The binder covered a set of β-strands and adjoining loops on 30S ribosomal protein S17 from the Patescibacteria group, together with the protein's N terminus and threonine-rich C-terminal tail. It was an antibody Fv, numbered here sequentially along each chain. All structures and binding effects below were predicted by computation, not measured.

Target sequence: MKKLTGTVVTNQMTNAVVVAVRKVWRHPLYKKVVERTSRIKAHTDEKLTVGDVVTLVPTRPLSKQIHFKVGEVVTDTKTKT

Starting binder: VH: EVKLEESGGGLVQPGGSMKLSCAASGFTFSDRSMDWVRQSPEKGLEWVAEILKKADGGATNYAESVKGRFTISRDDSRSVVYLQMNNLKPEDTGIYYCTGLNMKYWGQGTTLTVSS VL: DIVLTQSPASLAVSLGQRATISCRASESLLVINRNLLNWFQQKAGQPPKFLIYAASKRFSGVPARFSGSGSGTDFSLIIHPVEEDDTAVYFCQQILLQPQTFGGGTKLEIK

Here is the predicted structure of the unmutated complex.
């Protein structure tokens, strides 16, 4: 499964964020590839800030609307262990 | 200090195999994905492969040009990532870099030459 | 795949002057208000070194004379004032879609 990368757009939910990602699909009418931005709810155990760049990983459904979790925070420049 | 150190490059004939290793230190290796990126004069910098952390299922992804020939793997107890390269072609020639923390840190690279 | 086109291929700049390196993407790299574009510096015989992320933010330890600008498809790396230590090849990188791709590089020389 390809890694999804996106930007956190909301962080006000408990243990979840909404992440905007670029998605690609073939338009059924025009038969060409189309790109658009979609919003995905993702589980997180970390406190994230709006504007953080994150990766998303598929997971077992945690709710009807949460099928992804946050993998890594790409904009994190810290090297803490 | 984050350190990445590749090894295992060399000269190999087309159709041959080679395994690269990358020893990592200075960060929690098991909490991070790792990537291989190569560099050649003809194609510049090219992403080759990634392996996700164990908590994310350890999934692997490959550039189309190497899919089916290259295998990335990791040993979290030793903090090492590997790249097994089979059925090598002259176009695989280049410097291979191990990268971590979303490509913020790179090793010095190890050179692979695929030539008759 | 997203193609990144850098220009110029090389430039020579006098000490203390401004260097501007362009990177153009085949697709917008903007997601909401964040541009998913990085810049790297590669000195001869060394690996690439991470400089700028999110188009304009400096990585830890990067001198303030390095700055990034632009949005969407058009981006610039600006080095001002240029110092001798800045002799290198500079690469842009997009991280929006896998495979992550790099620009072809711009060689900066000091006159």
């Amino acid at each position: 499964m390809k890694k999804l990368t996106g930007t956190v757009v909301t962080n006000q939910m408990t243990n979840a964020v909404v992440v905007a990602v670029r998605k690609v699909w073939r338009h059924p009418l025009y038969k060409k590839v189309v790109e658009r931005t979609s919003r995905i709810k993702a589980h997180t155990d970390e406190k994230l800030t709006v504007g953080d760049v994150v990766t998303l990983v598929p997971t077992r459904p945690l709710s009807k609307q949460i099928h992804f979790k946050v993998g890594e925070v790409v904009t994190d420049t810290k090297t803490k262990t | 200090e984050v350190k990445l150190e590749e090894s295992g490059g060399g000269l190999v004939q087309p159709g041959g195999s080679m395994k690269l290793s990358c020893a990592a230190s200075g960060f929690t290796f098991s909490d991070r994905s790792m990537d291989w990126v190569r560099q050649s004069p003809e194609k510049g910098l090219e992403w080759v492969a990634e392996i996700l952390k164990k908590a994310d299922g350890g999934a692997t992804n490959y550039a189309e040009s190497v899919k089916g020939r290259f295998t990335i793997s990791r040993d979290d107890s030793r903090s090492v990532v590997y790249l097994q390269m089979n059925n090598l072609k002259p176009e695989d020639t280049g410097i291979y870099y191990c990268t971590g923390l979303n490509m913020k840190y790179w090793g010095q690279g190890t050179t692979l030459t695929v030539s008759s | 795949d997203i193609v990144l086109t850098q220009s110029p291929a090389s430039l020579a700049v006098s000490l203390g002057q401004r260097a501007t390196i362009s990177c153009r993407a085949s697709e917008s790299l903007l997601v909401i208000n964040r541009n998913l574009l990085n810049w790297f510096q590669q000195k001869a015989g060394q690996p690439p070194k991470f400089l700028i992320y999110a188009a304009s933010k400096r990585f830890s330890g990067v001198p303030a004379r390095f700055s990034g600008s632009g949005s969407g498809t058009d981006f610039s790396l600006i080095i001002h004032p240029v110092e001798e230590d800045d002799t290198a090849v500079y690469f842009c990188q997009q991280i929006l879609l896998q495979p992550q791709t790099f620009g072809g590089g711009t060689k900066l020389e000091i006159k």

Initially, heavy Glu50, Asp56 and Arg32 formed salt bridges with target Lys3, Lys69 and Glu72, respectively, while heavy CDR3 lay along the tail. The light-chain loops covered target Thr7, Val9, Ala20, Arg22 and Val53. Each trial was compared with the parent sequence, meaning the best design up to that point.

## Trial 1

Heavy p.Phe27Trp/p.Ser33Ala made the Fv a much poorer predicted binder, and the parent sequence was retained. Heavy Phe27 had only grazed target Thr81, whereas heavy Ser33 had hydrogen-bonded to target Glu72 through both backbone and side chain. Alanine lacks the hydroxyl, a plausible cost, but the variant could not be placed reliably enough to confirm this.

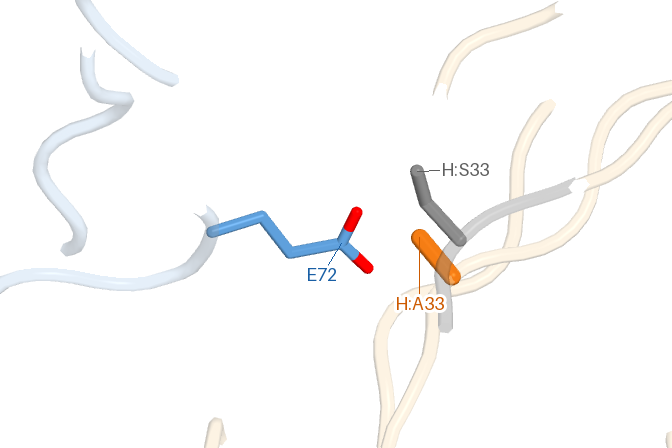
Heavy p.Ser33Ala beside target Glu72, with the old side chain gray, the new one orange and target residues blue, as in all close-ups. Each close-up shows one of several predicted models, with close polar atoms joined by dashes; only those that persist from model to model count as bonds in the text.

## Trial 2

Bearing heavy p.Phe27Tyr and light p.Gln100Asp, the Fv was predicted to bind more strongly, and both mutations were carried forward. Heavy Tyr27, still aromatic but with an added hydroxyl, rested against target Thr79, replacing a marginal contact with Thr81. Light Gln100 had brushed target Lys3, while the aspartate made no persistent contact. Better coverage of the tail may have helped, although neither mutation was tested alone.

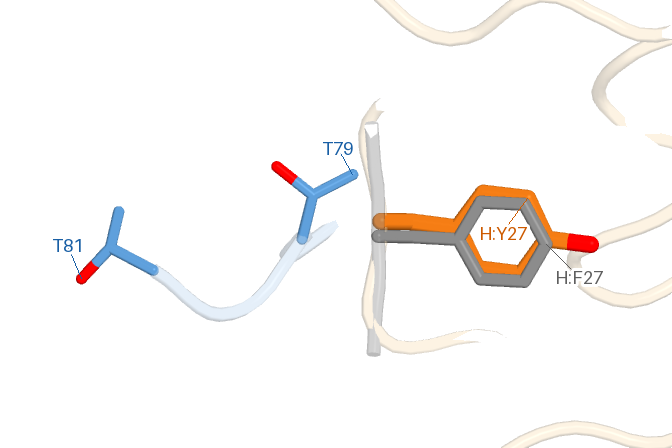
Heavy p.Phe27Tyr with target Thr79 and Thr81.

## Trial 3

Heavy p.Asp56Gln with light p.Ile32Tyr was predicted to be highly detrimental and was discarded. Neutral heavy Gln56 stayed against target Val57 but lost the salt bridge to target Lys69, and heavy Ala55 lost its backbone hydrogen bond to that lysine. The bulkier light Tyr32 kept target Val9 but exchanged Ala20 for Thr7 and Val50. New hydrogen bonds elsewhere apparently did not compensate.

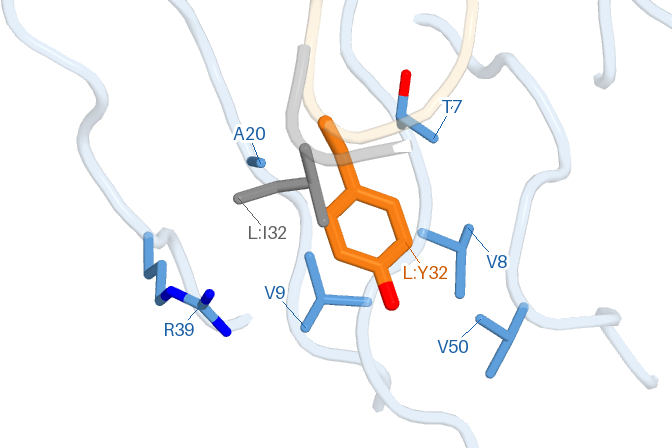
Light p.Ile32Tyr among target Thr7, Val9, Ala20 and Val50.

## Trial 4

The variant with heavy p.Asp56Phe and light p.Arg34Lys was far inferior in predicted binding and was not kept. Its position on the target was uncertain. Phenylalanine could not reproduce the salt bridge from heavy Asp56 to target Lys69. Lysine kept the charge of light Arg34 but lacked its guanidinium group, which may have mattered for contact with target Thr7 and hydrogen bonding to the target Gly51 backbone.

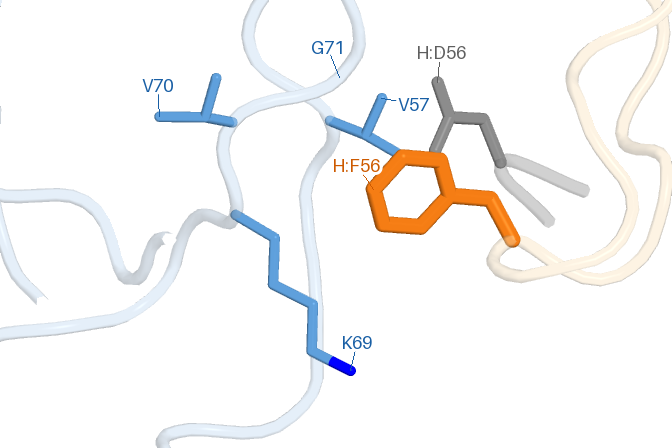
Heavy p.Asp56Phe near target Val57, Lys69 and Gly71.

## Trial 5

With heavy p.Ala55Ser and light p.Leu30Val, predicted recognition continued essentially unaltered, so the parent sequence stood. Heavy Ser55 preserved the backbone hydrogen bond to target Lys69, and light Val30 made one to target Arg22, which the leucine had only skimmed. Such bonds do not require a particular side chain, which may explain the tolerance.

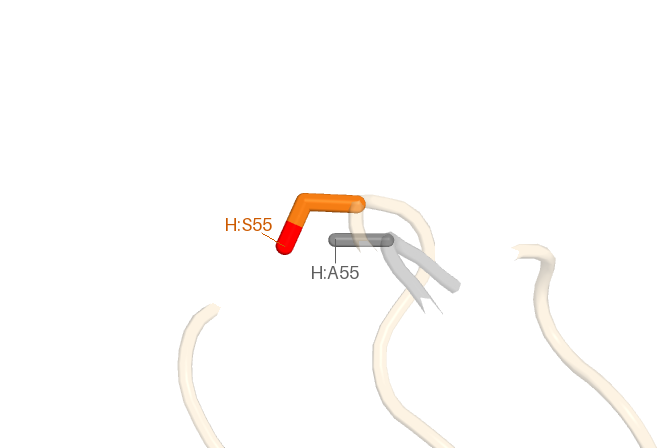
Heavy p.Ala55Ser, with no target residue close enough to be drawn.

## Trial 6

Heavy p.Glu50Gly and light p.Leu96Tyr severely compromised predicted affinity and were rejected. Glycine removed the side chain that had lain against target Lys3 and paired with its charge. Tyrosine put a large ring where light Leu96 had met target Arg22. Either change could have been responsible, and no dependable model of the complex emerged.

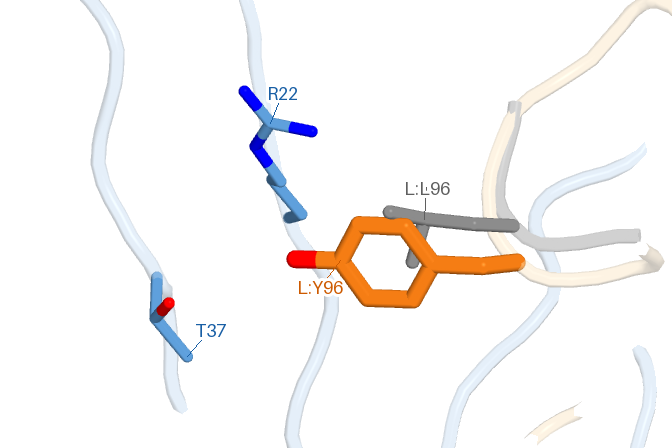
Light p.Leu96Tyr with target Arg22 and Thr37.

## Trial 7

Heavy p.Arg32Trp and light p.Leu97Gln made the Fv a better predicted binder, and this variant became the parent sequence. Heavy Trp32 replaced the salt bridge to target Glu72 with close contact, while heavy Asn102 gained a hydrogen bond to that glutamate. Light Leu97 had touched target Arg22 and Val24; the glutamine stayed against Val24 and hydrogen-bonded to its backbone. An amide can satisfy exposed backbone groups as leucine cannot, a possible source of the gain.

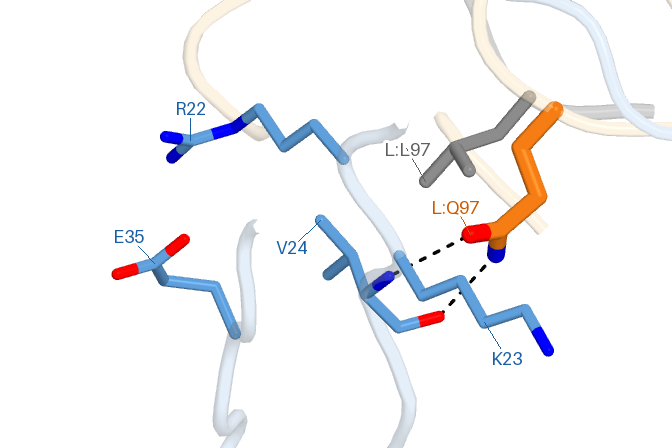
Light p.Leu97Gln beside target Arg22, Lys23 and Val24.

## Trial 8

Bearing light p.Gln97Met/p.Gln98Glu, the Fv was predicted to bind much less strongly, and neither mutation was kept. Light Met97 still touched target Val24 but lost the hydrogen bond, consistent with a preference for a polar group there. Light Glu98, like the glutamine, hardly reached target Lys2 and Lys3, so its charge found no firm partner. Heavy Lys104 and light Phe59 also lost contact with target Thr77.

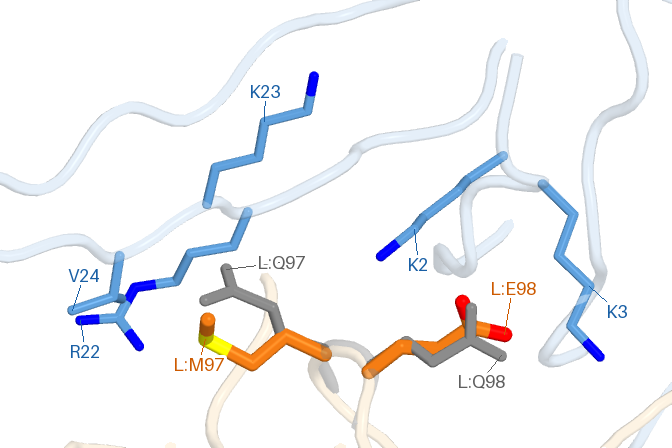
Light p.Gln97Met/p.Gln98Glu with target Lys2, Lys3, Arg22 and Val24.

## Trial 9

Light p.Glu27Asp/p.Ser28Ala was predicted to be neutral, and the parent sequence was retained. The shorter light Asp27 kept contact with target Val24 but not Val33. Light Ala28 preserved the backbone hydrogen bond to target Arg22, suggesting that the serine hydroxyl was dispensable.

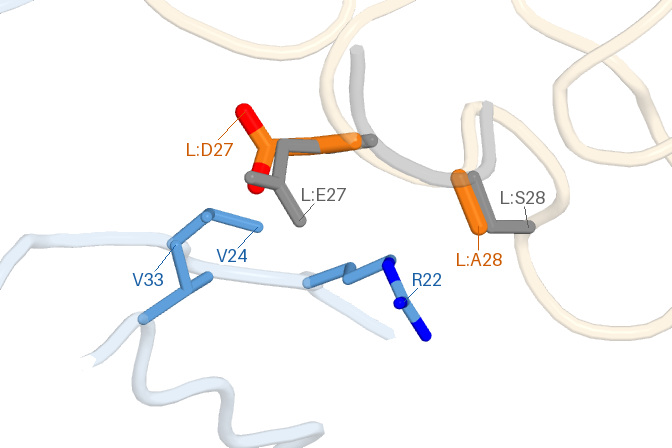
Light p.Glu27Asp/p.Ser28Ala with target Arg22, Val24 and Val33.

## Trial 10

The heavy p.Tyr27Asn/p.Asp56Phe variant was far inferior in predicted binding and was dropped. Its placement was unreliable. Asparagine removed the ring at heavy 27, which in this parent only grazed target Thr79 and Thr81. Phenylalanine at heavy 56 relieved a close approach of like charges with target Glu72, but again removed the partner of target Lys69, probably the greater cost.

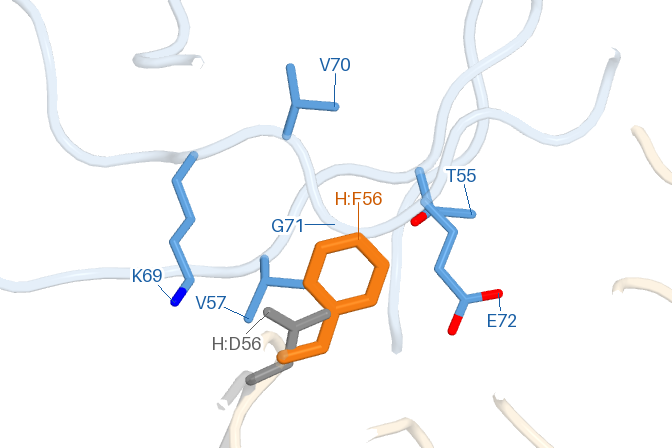
Heavy p.Asp56Phe, superimposed on the parent's pose, near target Val57, Lys69 and Glu72.

## Trial 11

With heavy p.Tyr27Val/p.Thr28Asn, predicted recognition deteriorated sharply, and the parent sequence stood. The original residues had lightly touched target Thr79, Lys80 and Thr81, whereas neither replacement held a stable contact. Heavy Lys104 also left target Thr77. These small losses suggested a looser hold on the tail but did not fully explain so large a decline.

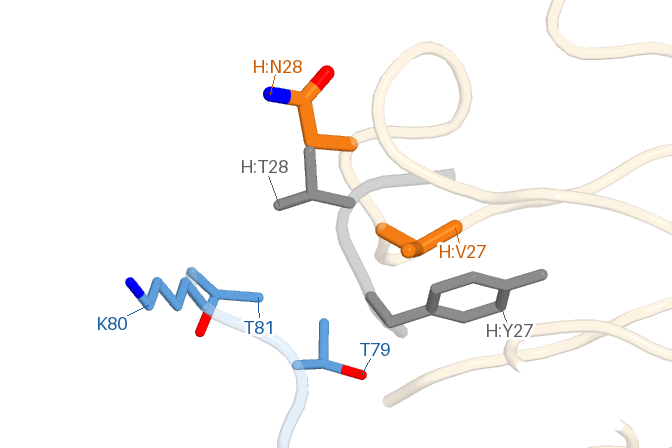
Heavy p.Tyr27Val/p.Thr28Asn with target Thr79, Lys80 and Thr81.

## Trial 12

Heavy p.Gly26Val and light p.Leu96Met greatly compromised predicted affinity and were discarded. The complex could not be modelled with confidence. Heavy Gly26 had bordered target Thr79 and Thr81, and valine may have restricted the loop's backbone. Methionine, though hydrophobic, lacks the branched shape that light Leu96 had presented to target Arg22.

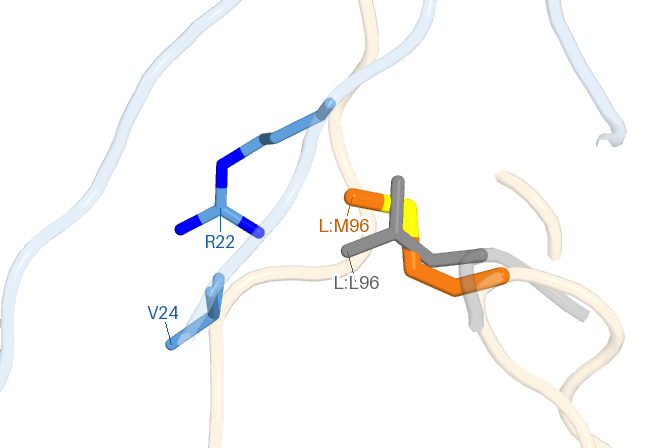
Light p.Leu96Met with target Arg22 and Val24.

## Trial 13

Light p.Glu27Tyr/p.Leu96Asp made the Fv a much poorer predicted binder and was not adopted. Light Tyr27 kept target Val24 but lost Val33, a loss that had been tolerated with aspartate. Light Asp96 scarcely reached target Arg22 despite their opposite charges, suggesting that the leucine's fit mattered more than charge. The hydrogen bond from light Gln97 also moved from the backbone of target Val24 to that of Arg22.

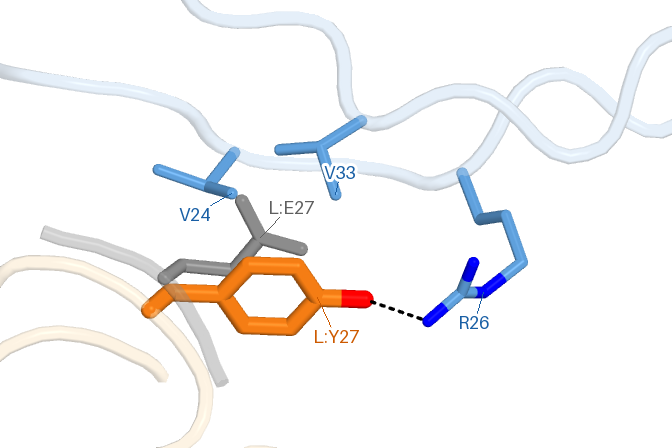
Light p.Glu27Tyr with target Val24, Arg26 and Val33.

## Trial 14

Bearing heavy p.Tyr27Trp/p.Leu101Glu, the Fv was predicted to bind far less strongly, so the parent sequence was kept. Heavy Tyr27 and Leu101 had made glancing contacts between target Lys78 and Thr81, and neither replacement sustained any. Heavy Lys104 and light Phe59 again lost target Thr77. The larger ring or the new charge may have disturbed the surface on which the tail lay.

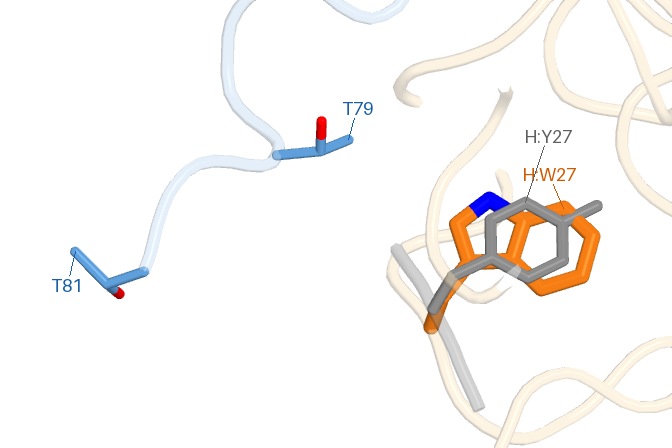
Heavy p.Tyr27Trp with target Thr79 and Thr81.

## Trial 15

Light p.Arg34Thr/p.Gln98Thr was predicted to be detrimental and was rejected. Light Thr34 hydrogen-bonded to target Thr7 but lost the arginine's contact and hydrogen bond with target Gly51, probably for lack of reach. Light Thr98 gave up faint contacts with target Lys2 and Lys3. Contacts of light Gln97 with target Val24 and of heavy Lys104 with target Thr77 were also reduced.

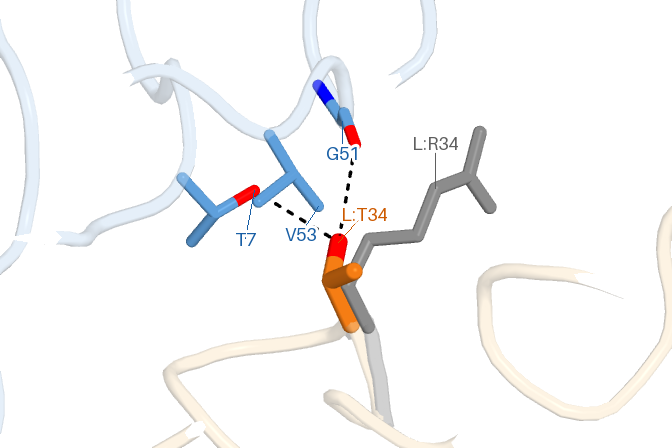
Light p.Arg34Thr with target Thr7, Gly51 and Val53.

## Trial 16

The variant with heavy p.Trp32Arg and light p.Ile32Ala was superior in predicted binding and became the parent sequence. The reversion to heavy Arg32 restored the salt bridge to target Glu72; heavy Asn102 lost its hydrogen bond to that glutamate, and heavy Asp56 was no longer close to it. Light Ala32 touched target Thr7 instead of Val9 and Ala20, and light Val31 gained a backbone hydrogen bond to Thr7. The smaller side chain may have let this loop settle differently, although the two contributions were not separated.

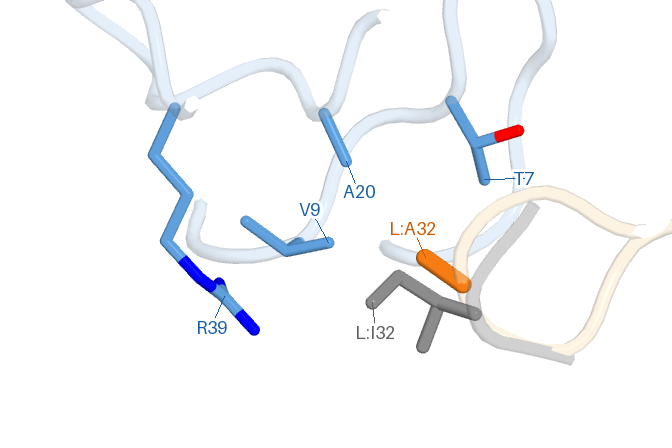
Light p.Ile32Ala with target Thr7, Val9 and Ala20.

## Trial 17

With heavy p.Thr28Ile/p.Asn102Ser, predicted recognition remained about the same, and the parent sequence was retained. Where the threonine had merely brushed target Thr81, heavy Ile28 lay against target Lys80 and Thr81 and made a main-chain hydrogen bond with Lys80. Heavy Ser102 kept the asparagine's contact with target Val74. The extra contacts at the tip of the tail brought no evident net benefit.

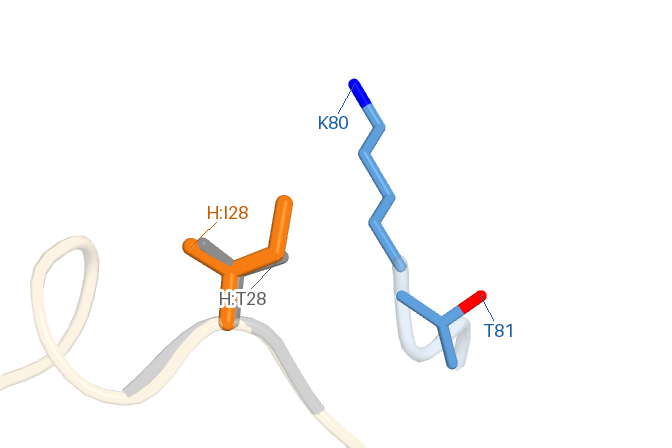
Heavy p.Thr28Ile with target Lys80 and Thr81.

## Final design and target preferences

The best design came from trial 16 and carried heavy p.Phe27Tyr and light p.Ile32Ala/p.Leu97Gln/p.Gln100Asp. Its interface was modelled with confidence, and its predicted binding was far better than that of the starting Fv.

Final binder: VH: EVKLEESGGGLVQPGGSMKLSCAASGYTFSDRSMDWVRQSPEKGLEWVAEILKKADGGATNYAESVKGRFTISRDDSRSVVYLQMNNLKPEDTGIYYCTGLNMKYWGQGTTLTVSS VL: DIVLTQSPASLAVSLGQRATISCRASESLLVANRNLLNWFQQKAGQPPKFLIYAASKRFSGVPARFSGSGSGTDFSLIIHPVEEDDTAVYFCQQILQQPDTFGGGTKLEIK

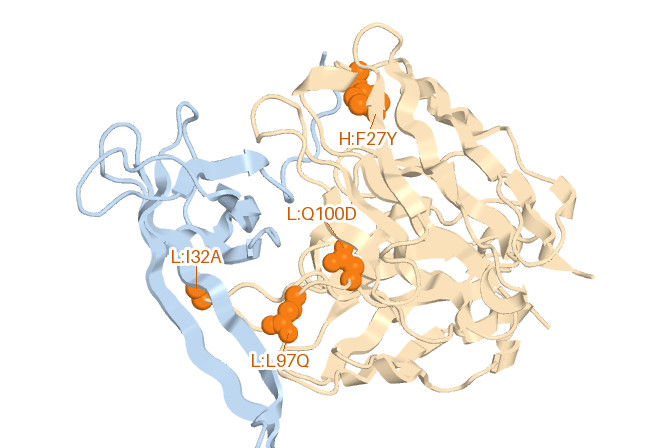
The final complex, with the target pale blue, the binder pale orange and side chains that differ from the start as orange spheres.

Because mutations were tested in pairs, preferences at single positions remained inferences. On the heavy chain, the predictions favored acidic residues at 50 and 56 for target Lys3 and Lys69, and Ser33 for target Glu72. Arg32 also paired with that glutamate, although tryptophan was accommodated. Along the target's tail, they favored heavy Tyr27 with Gly26 and Leu101 retained, and preserved contact with target Thr77.

On the light chain, they favored a small residue at 32 beside target Thr7, arginine at 34 to reach the target Gly51 backbone, leucine at 96 against target Arg22, and glutamine at 97 for the target Val24 backbone. Modest changes were tolerated at heavy 55 and light 28 and 30, which bonded through their own backbones. The predictions argued against removing either heavy-chain acid, enlarging light 32, replacing light Arg34 or Leu96, or putting tryptophan or a small residue at heavy 27.